# Side-chain substitutions in a minibinder against an ArnR1-like domain

The target was the ArnR1-like winged helix-turn-helix domain-containing protein from Nitrososphaera viennensis, possibly a single domain of it: MLMKSFDPDIRVLCRLAEAFSNAISLKKTHLHLASRLRWDLFNKYIEWLCANNYVLTDGNTYCLTSSGKEMFAKCLEFNVYLYGQRRT

The starting design was an 89-residue minibinder: LKFFLIIFKFLKKAKKLLEKLEKLKKKKKVSKDEIQRMMWQIFLLMFRFQDKIKKQGPDSSNFEEVQKMLEQAFKKFQEIAEAFLRRNS

Folding the sequences together gives this model.
């Protein structure tokens, strides 16, 4: 499975977390733009998020699970811990 | 059913990350980015493991004990990495 060799970048996950902070569900194109990734790498992130049950989709829109909300919240906290970036 | 396989995979990945950290301790010159990426990899590994264990079973005393062990191990990794960052700053 792709997710065993996939090492997501915390900065990318934080960008996606920010996108989700303003909406309960988002379209794929919105998430793609927020990620700032090429389409092929972005799709690997989406596959990883869905495979780990962090994100659910009906094929058009994407929303967080409770596990996904927790994971993204931890990403934002850990990013501040690592790099000292805070949102005020 | 697959509980022991999940633990085994976690231990293999954690061992590899610990070996990388030990190699960095032997290096005279280590970038801040390498240490920060390693701390992130360890954190993500721990979070994914805790999430998988939670999905496999209810909140039992064994589950809580495993979580405490993981948190203690993560704190140790943090202490080593932070000491390394202070040394190389």
């Amino acid at each position: 499975m792709l997710m065993k060799s996939f090492d997501p970048d915390i900065r990318v996950l934080c960008r996606l977390a920010e996108a989700f902070s303003n909406a309960i569900s988002l379209k794929k194109t919105h998430l793609h733009l927020a990620s700032r990734l090429r389409w092929d790498l972005f799709n690997k992130y989406i596959e990883w998020l869905c495979a780990n049950n962090y994100v659910l989709t009906d094929g058009n829109t994407y929303c967080l699970t409770s596990s996904g909300k927790e994971m993204f919240a931890k990403c934002l906290e850990f990013n501040v811990y690592l790099y000292g970036q805070r949102r005020t | 059913l697959k509980f022991f396989l999940i633990i085994f995979k976690f231990l293999k990945k954690a061992k590899k990350l610990l070996e990388k950290l030990e190699k960095l301790k032997k290096k005279k010159k280590v970038s801040k980015d390498e240490i920060q990426r390693m701390m992130w990899q360890i954190f993500l590994l721990m979070f994914r493991f805790q999430d998988k264990i939670k999905k496999q079973g209810p909140d039992s005393s064994n589950f809580e004990e495993v979580q405490k062990m993981l948190e203690q191990a993560f704190k140790k990794f943090q202490e080593i990495a932070e000491a390394f960052l202070r040394r190389n700053s």

The target site combined a hydrophobic surface (Ile10, Leu13, Trp48, Met71, Cys75, Phe78, Tyr81 and Leu82) with polar residues such as Asp7, Ser67 and Glu70. The binder met it mainly through helix 2, including Met39, Trp40, Phe43, Leu44 and Phe47, while helix 3 reached the target's Phe78 and Tyr81.

All structures were predicted, and all binding outcomes were computed from their interfaces rather than measured. Each candidate was made from the incumbent, the best design so far, and compared with it. Substitutions always refer to the binder.

## Trp40Met, Gln41Lys and Arg48Asn

These three helix 2 substitutions reduced predicted binding. Trp40 had rested against the target's Ile10, Leu13, Cys75 and Phe78 and hydrogen-bonded to the backbone of Pro8, whereas the other two residues had only grazed the target. The candidate could not be placed reliably. Losing the large ring was a plausible cause, but was not tested alone.

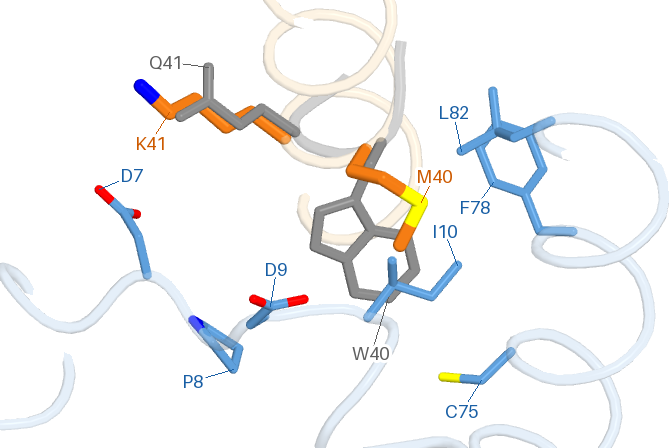
Trp40Met and Gln41Lys laid onto the earlier pose near target Asp7, Ile10 and Phe78, with old side chains gray, new ones orange and target residues blue. Only one of the repeated predictions is pictured each time, with dashes for its possible hydrogen bonds; the text follows the consensus of the predictions, so the two can differ.

## Met39Ala

Met39Ala was predicted to weaken binding. In helix 2, the methionine had lain across the target's Phe78, Tyr81 and Leu82, and with alanine no dependable binding arrangement emerged. A methyl group was probably too short to cover this hydrophobic patch.

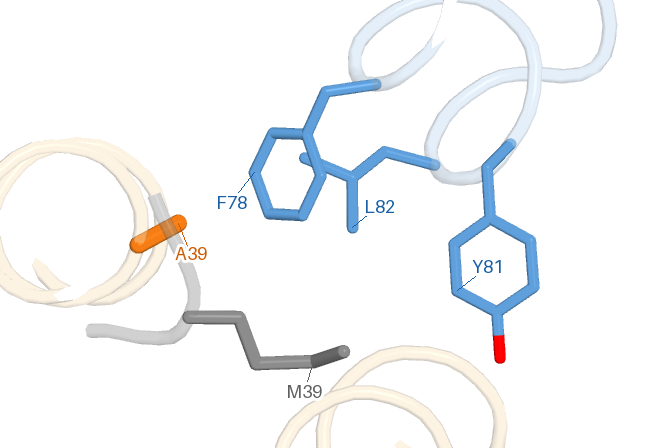
Met39Ala beside target Phe78, Tyr81 and Leu82.

## Lys9Glu

Lys9Glu left predicted binding essentially unchanged. This helix 1 lysine had only brushed the target's Lys4, and glutamate made no lasting contact, so charge here seemed to matter little. The incumbent stayed.

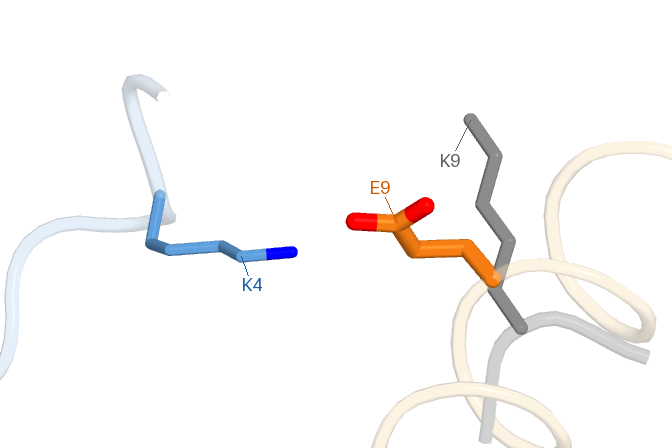
Lys9Glu near target Lys4.

## Gln78Met

With Gln78Met, the modelled interaction got stronger. The helix 3 glutamine had touched and hydrogen-bonded to the target's Tyr81. Methionine gave up that bond but lay against both Tyr81 and the target's Phe78, which the binder's Phe74 no longer contacted. A flexible nonpolar chain apparently suited these rings better than an amide, and the candidate became the incumbent.

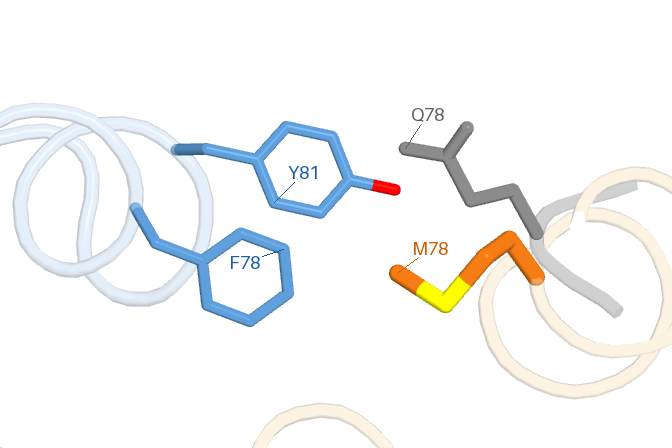
Gln78Met beside target Phe78 and Tyr81.

## Asp51Leu

Asp51Leu was predicted to be harmful. The helix 2 aspartate had hydrogen-bonded to the target's Ser67, whereas leucine only skimmed Tyr54, Ser67 and Glu70. A new hydrogen bond from binder Gln41 to target Asp7 did not compensate. This polar spot seemed to need a hydrogen-bonding partner.

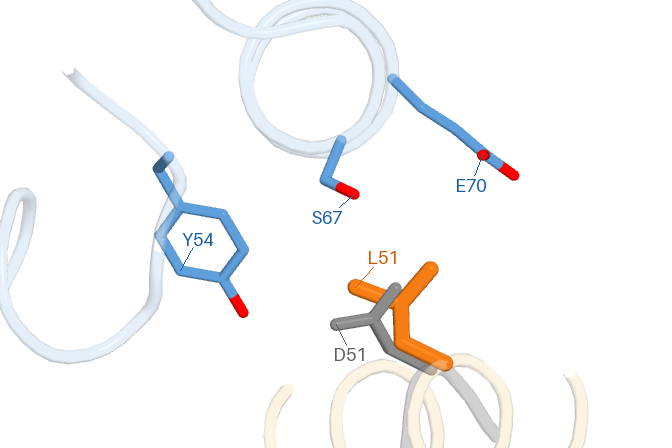
Asp51Leu among target Tyr54, Ser67 and Glu70.

## Asp33Glu, Met39Ile and Lys55Ala

Predicted binding was greatly reduced by this helix 2 combination, which yielded no trustworthy placement. Asp33 had made no regular contact and Lys55 only marginal ones, but Met39 had leaned on the target's Tyr81 and Leu82. Branched isoleucine in place of methionine was therefore the likeliest cause, though not an isolated one.

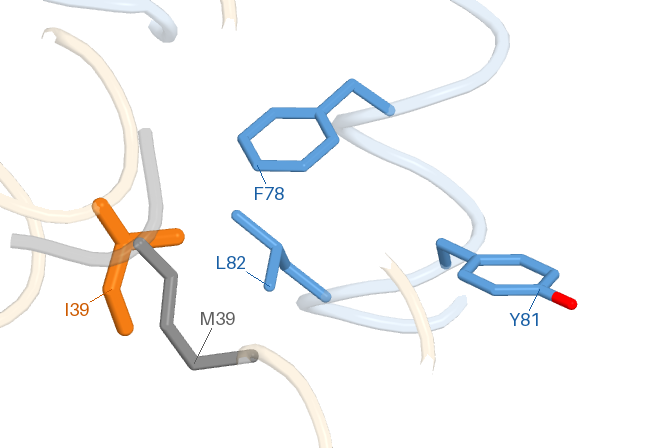
Met39Ile beside target Phe78, Tyr81 and Leu82.

## Arg48Met

The Arg48Met candidate was predicted to bind more tightly. Arginine, in helix 2, had made only glancing contacts with the target's Met3, Trp48, Asn52 and Tyr54. Methionine settled against Trp48, probably covering its indole ring without the cost of taking a charge out of water. The substitution was carried forward.

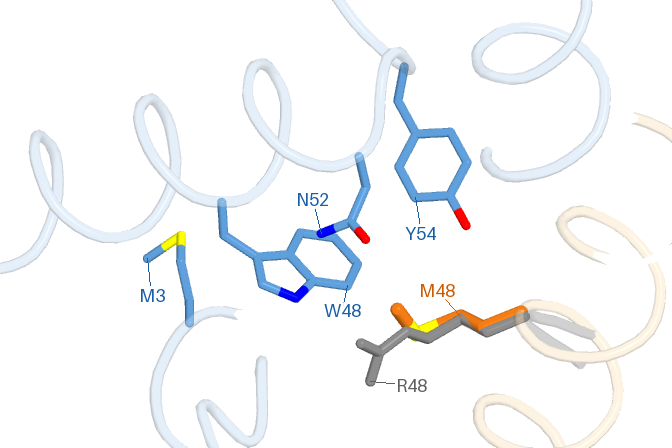
Arg48Met near target Met3, Trp48, Asn52 and Tyr54.

## Ile6Leu, Gln36Ser and Asp51Glu

Together, these substitutions made the modelled interaction weaker. Position 6, in helix 1, stayed clear of the target. In helix 2, Ser36 still touched the target's Leu82 and Tyr83 but lacked glutamine's hydrogen bond to the Leu82 backbone.

Glu51 bonded to the target's Tyr54 instead of Ser67 and brought its negative charge close to Glu70, which lost its salt bridge with binder Lys54. Either the missing bonds or the repulsion could have been responsible.

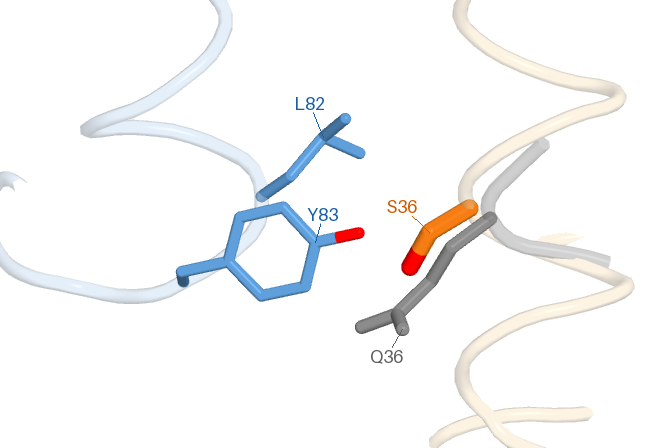
Gln36Ser beside target Leu82 and Tyr83.

## Lys52Arg, Lys54Tyr and Met78Leu

This candidate was predicted to bind more weakly. Position 52 remained marginal, but its helix 2 neighbor Tyr54 could not replace lysine's salt bridge to the target's Glu70. In helix 3, Leu78 only grazed the target's Tyr81, where methionine had engaged both that ring and Phe78. Lost charge pairing and shorter reach may both have contributed.

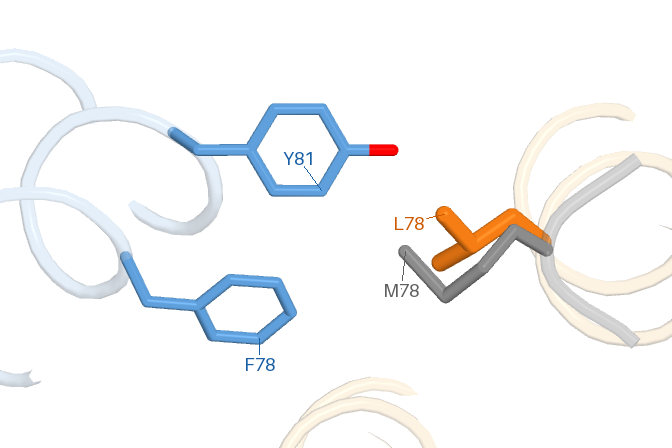
Met78Leu beside target Phe78 and Tyr81.

## Ile6Met, Asp51Leu and Lys55Pro

This combination was predicted to weaken binding severely. Position 6 again made no sustained contact. Leu51 rested on the target's Tyr54 but forfeited the bond to Ser67, and the bridge from binder Lys54 to target Glu70 disappeared. Pro55 lost lysine's faint contacts and, lacking a backbone amide hydrogen, may also have disturbed helix 2.

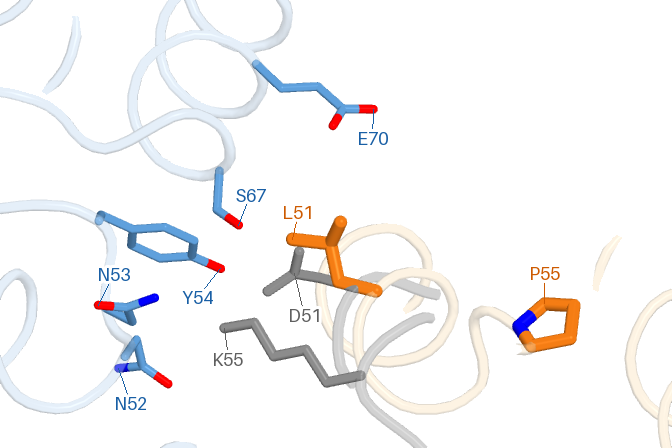
Asp51Leu and Lys55Pro near target Asn52, Asn53, Tyr54, Ser67 and Glu70.

## Ile6Leu, Phe47Trp and Lys52Leu

These substitutions were predicted to be harmless, with no clear gain. In helix 2, Trp47 met the same target residues as phenylalanine had (Tyr54, Glu70, Met71 and Lys74), suggesting room for a larger ring. Leu6 reached the target's Leu2 and Met3, while Leu52 lost lysine's slight contacts. The incumbent was retained.

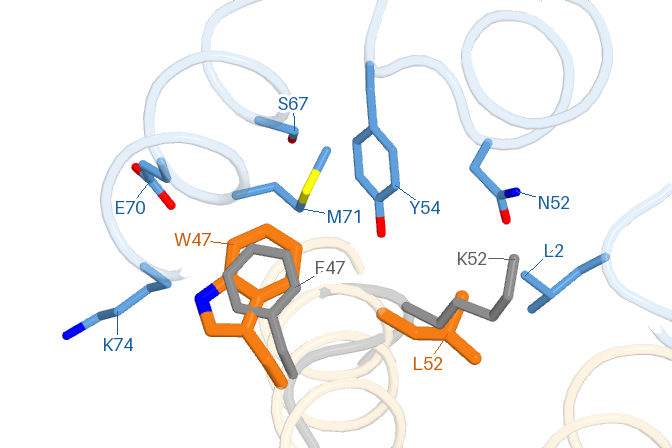
Phe47Trp and Lys52Leu near target Leu2, Asn52, Tyr54, Glu70, Met71 and Lys74.

## Asp51Leu with Met48 present

Repeated on the newer incumbent, Asp51Leu again reduced predicted binding. Leucine once more traded the hydrogen bond to the target's Ser67 for fleeting contacts with Tyr54, Ser67 and Glu70, supporting the inference that the bond mattered.

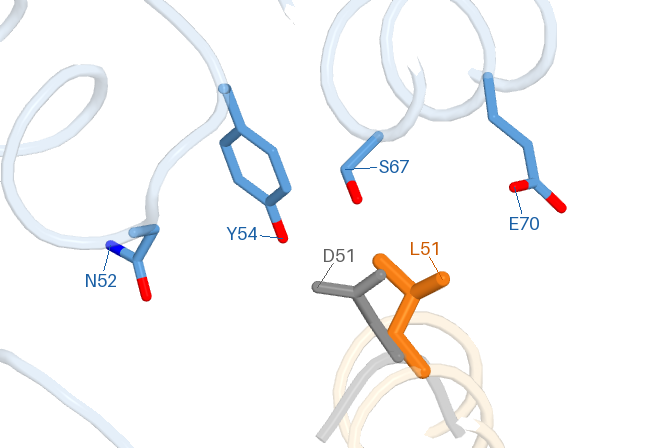
Asp51Leu near target Asn52, Tyr54, Ser67 and Glu70.

## Gln41Lys

Predicted binding was about the same with Gln41Lys alone. Like the glutamine, lysine merely brushed the target's Asp7, and the opposite charges formed no salt bridge. The substitution was not kept.

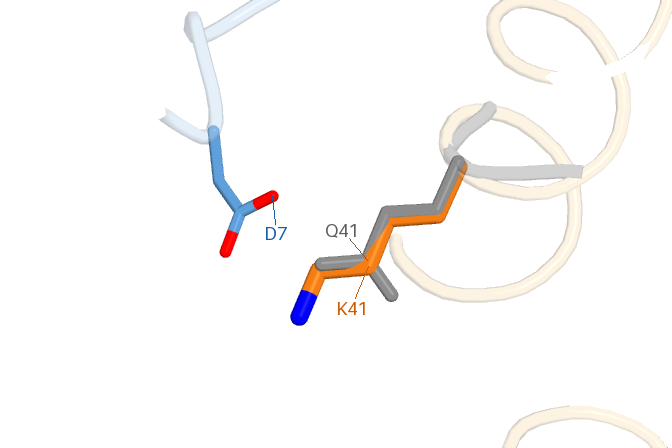
Gln41Lys near target Asp7.

## Met39Val

Met39Val made the modelled interaction much weaker. Valine touched the target's Phe78 and Leu82 but missed Tyr81, and binder Met78 lost its contact with Phe78. Together with the alanine and isoleucine candidates, this suggested that position 39 needed methionine's long, unbranched shape as well as its hydrophobicity. Valine's poorer helix propensity may have added to the cost.

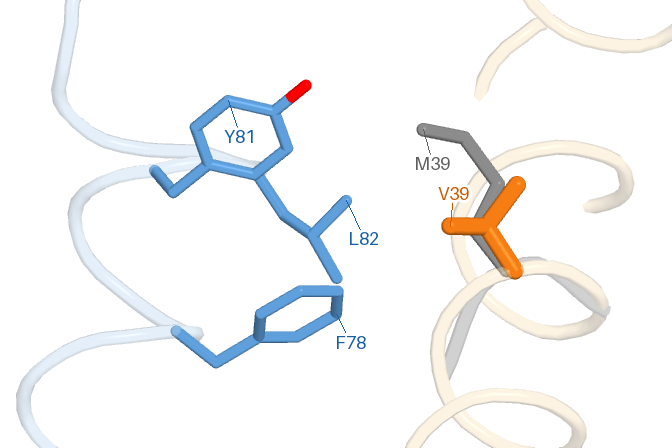
Met39Val beside target Phe78, Tyr81 and Leu82.

## Lys16Arg, Trp40Phe and Phe47Leu

This trio improved predicted binding. Phe40 kept tryptophan's contacts with the target's Ile10, Leu13, Cys75 and Phe78, without the bond to the Pro8 backbone. Leu47 retained only Lys74 among its former target partners, and position 16, in helix 1, remained away from the interface.

The contacts did not explain the gain. Smaller side chains might have let helix 2 seat better, but no single substitution could be credited. All three were carried forward.

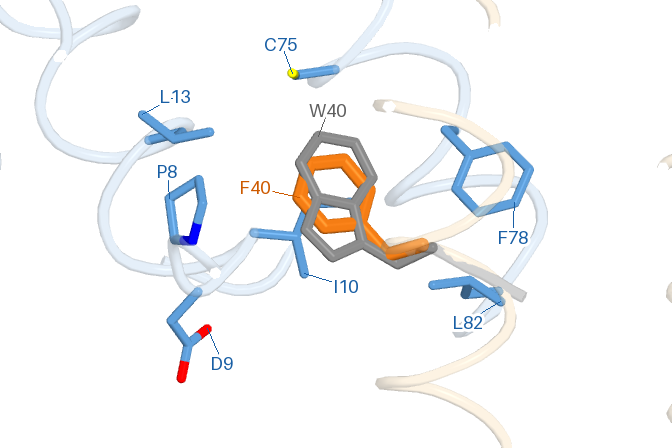
Trp40Phe among target Pro8, Ile10, Leu13, Cys75 and Phe78.

## Ile6Lys, Gln36Lys and Gln41Lys

The three lysines were predicted to strengthen binding. Lys6 stayed off the target, and Lys36 preserved glutamine's contacts with the target's Leu82 and Tyr83, including the backbone hydrogen bond. Lys41 now formed a salt bridge with the target's Asp7, while binder Lys13 lost its own.

Because one bridge replaced another, and Gln41Lys alone had earlier been neutral, the source of the gain remained uncertain. This candidate became the incumbent.

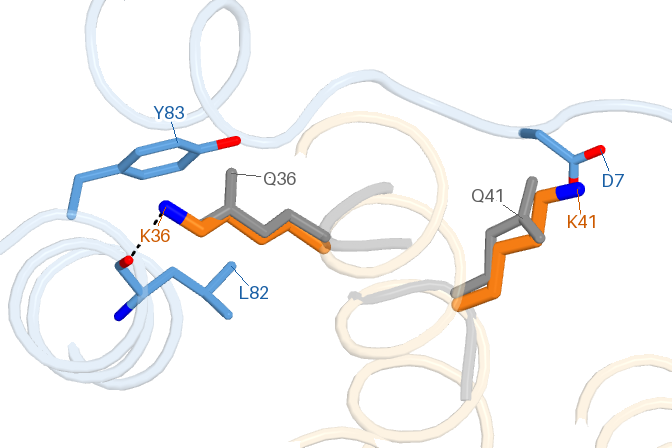
Gln36Lys and Gln41Lys beside target Asp7, Leu82 and Tyr83.

## Glu22Lys, Gln67Met and Ala81Val

This set was predicted to be harmful. Positions 22 (helix 1) and 67 (helix 3) made no persistent contact before or after. Val81 and binder Phe77 newly met the target's Phe78, but binder Met39 lost Phe78 and Tyr81, and binder Glu82 lost its hydrogen bond to Tyr81. Added bulk in helix 3 may have displaced more useful contacts.

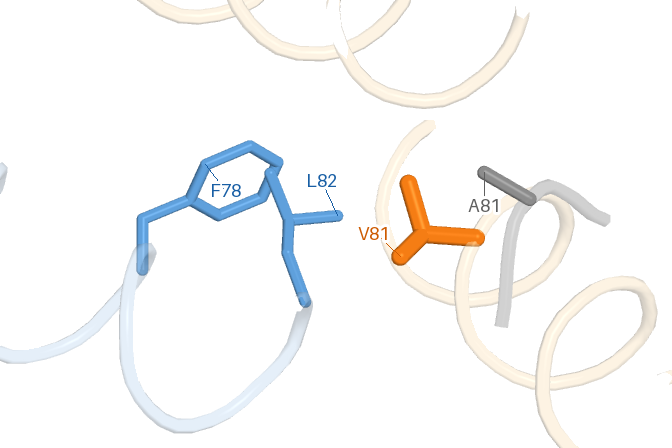
Ala81Val near target Phe78 and Leu82, with the old binder laid onto the new pose.

## The resulting design

The best design carried Ile6Lys, Lys16Arg, Gln36Lys, Trp40Phe, Gln41Lys, Phe47Leu, Arg48Met and Gln78Met. It had a confidently modelled interface and was predicted to bind far more tightly than the starting design.

Its sequence was: LKFFLKIFKFLKKAKRLLEKLEKLKKKKKVSKDEIKRMMFKIFLLMLMFQDKIKKQGPDSSNFEEVQKMLEQAFKKFMEIAEAFLRRNS

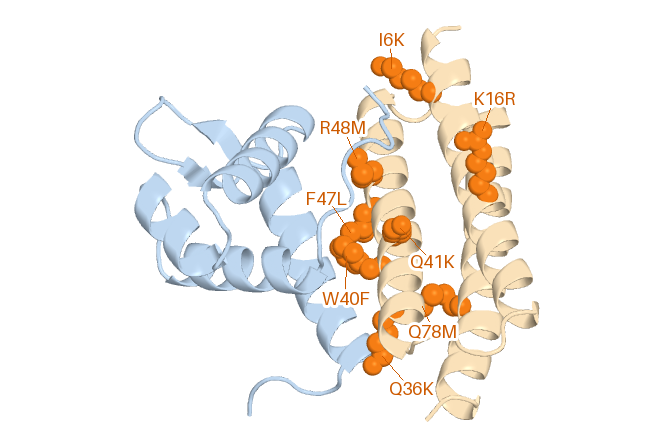
The whole final complex, with the target pale blue, the binder pale orange and side chains that differ from the start as orange spheres.

## What the predictions favored

The predictions favored flexible methionines against the target's aromatic rings: binder positions 39 and 78 at Phe78 and Tyr81, and position 48 at Trp48. An aromatic residue at binder position 40 covered the target's Ile10, Leu13, Cys75 and Phe78. Binder Phe43 and Leu44, never varied, completed this hydrophobic face, and position 47 accommodated leucine or an aromatic ring.

Around that face, the favored designs matched polar partners. Binder Asp51 bonded to target Ser67, and binder Glu82 to target Tyr81. Binder lysines 54 and 41 paired with target Glu70 and Asp7, while a long hydrogen-bond donor at position 36 reached the target's Leu82 backbone.

The clearest things to avoid were short or branched residues at binder position 39 and leucine at 51. On evidence from combinations only, the predictions also disfavored serine at 36, glutamate at 51, losing lysine at 54, proline at 55, leucine at 78 and extra bulk at 81.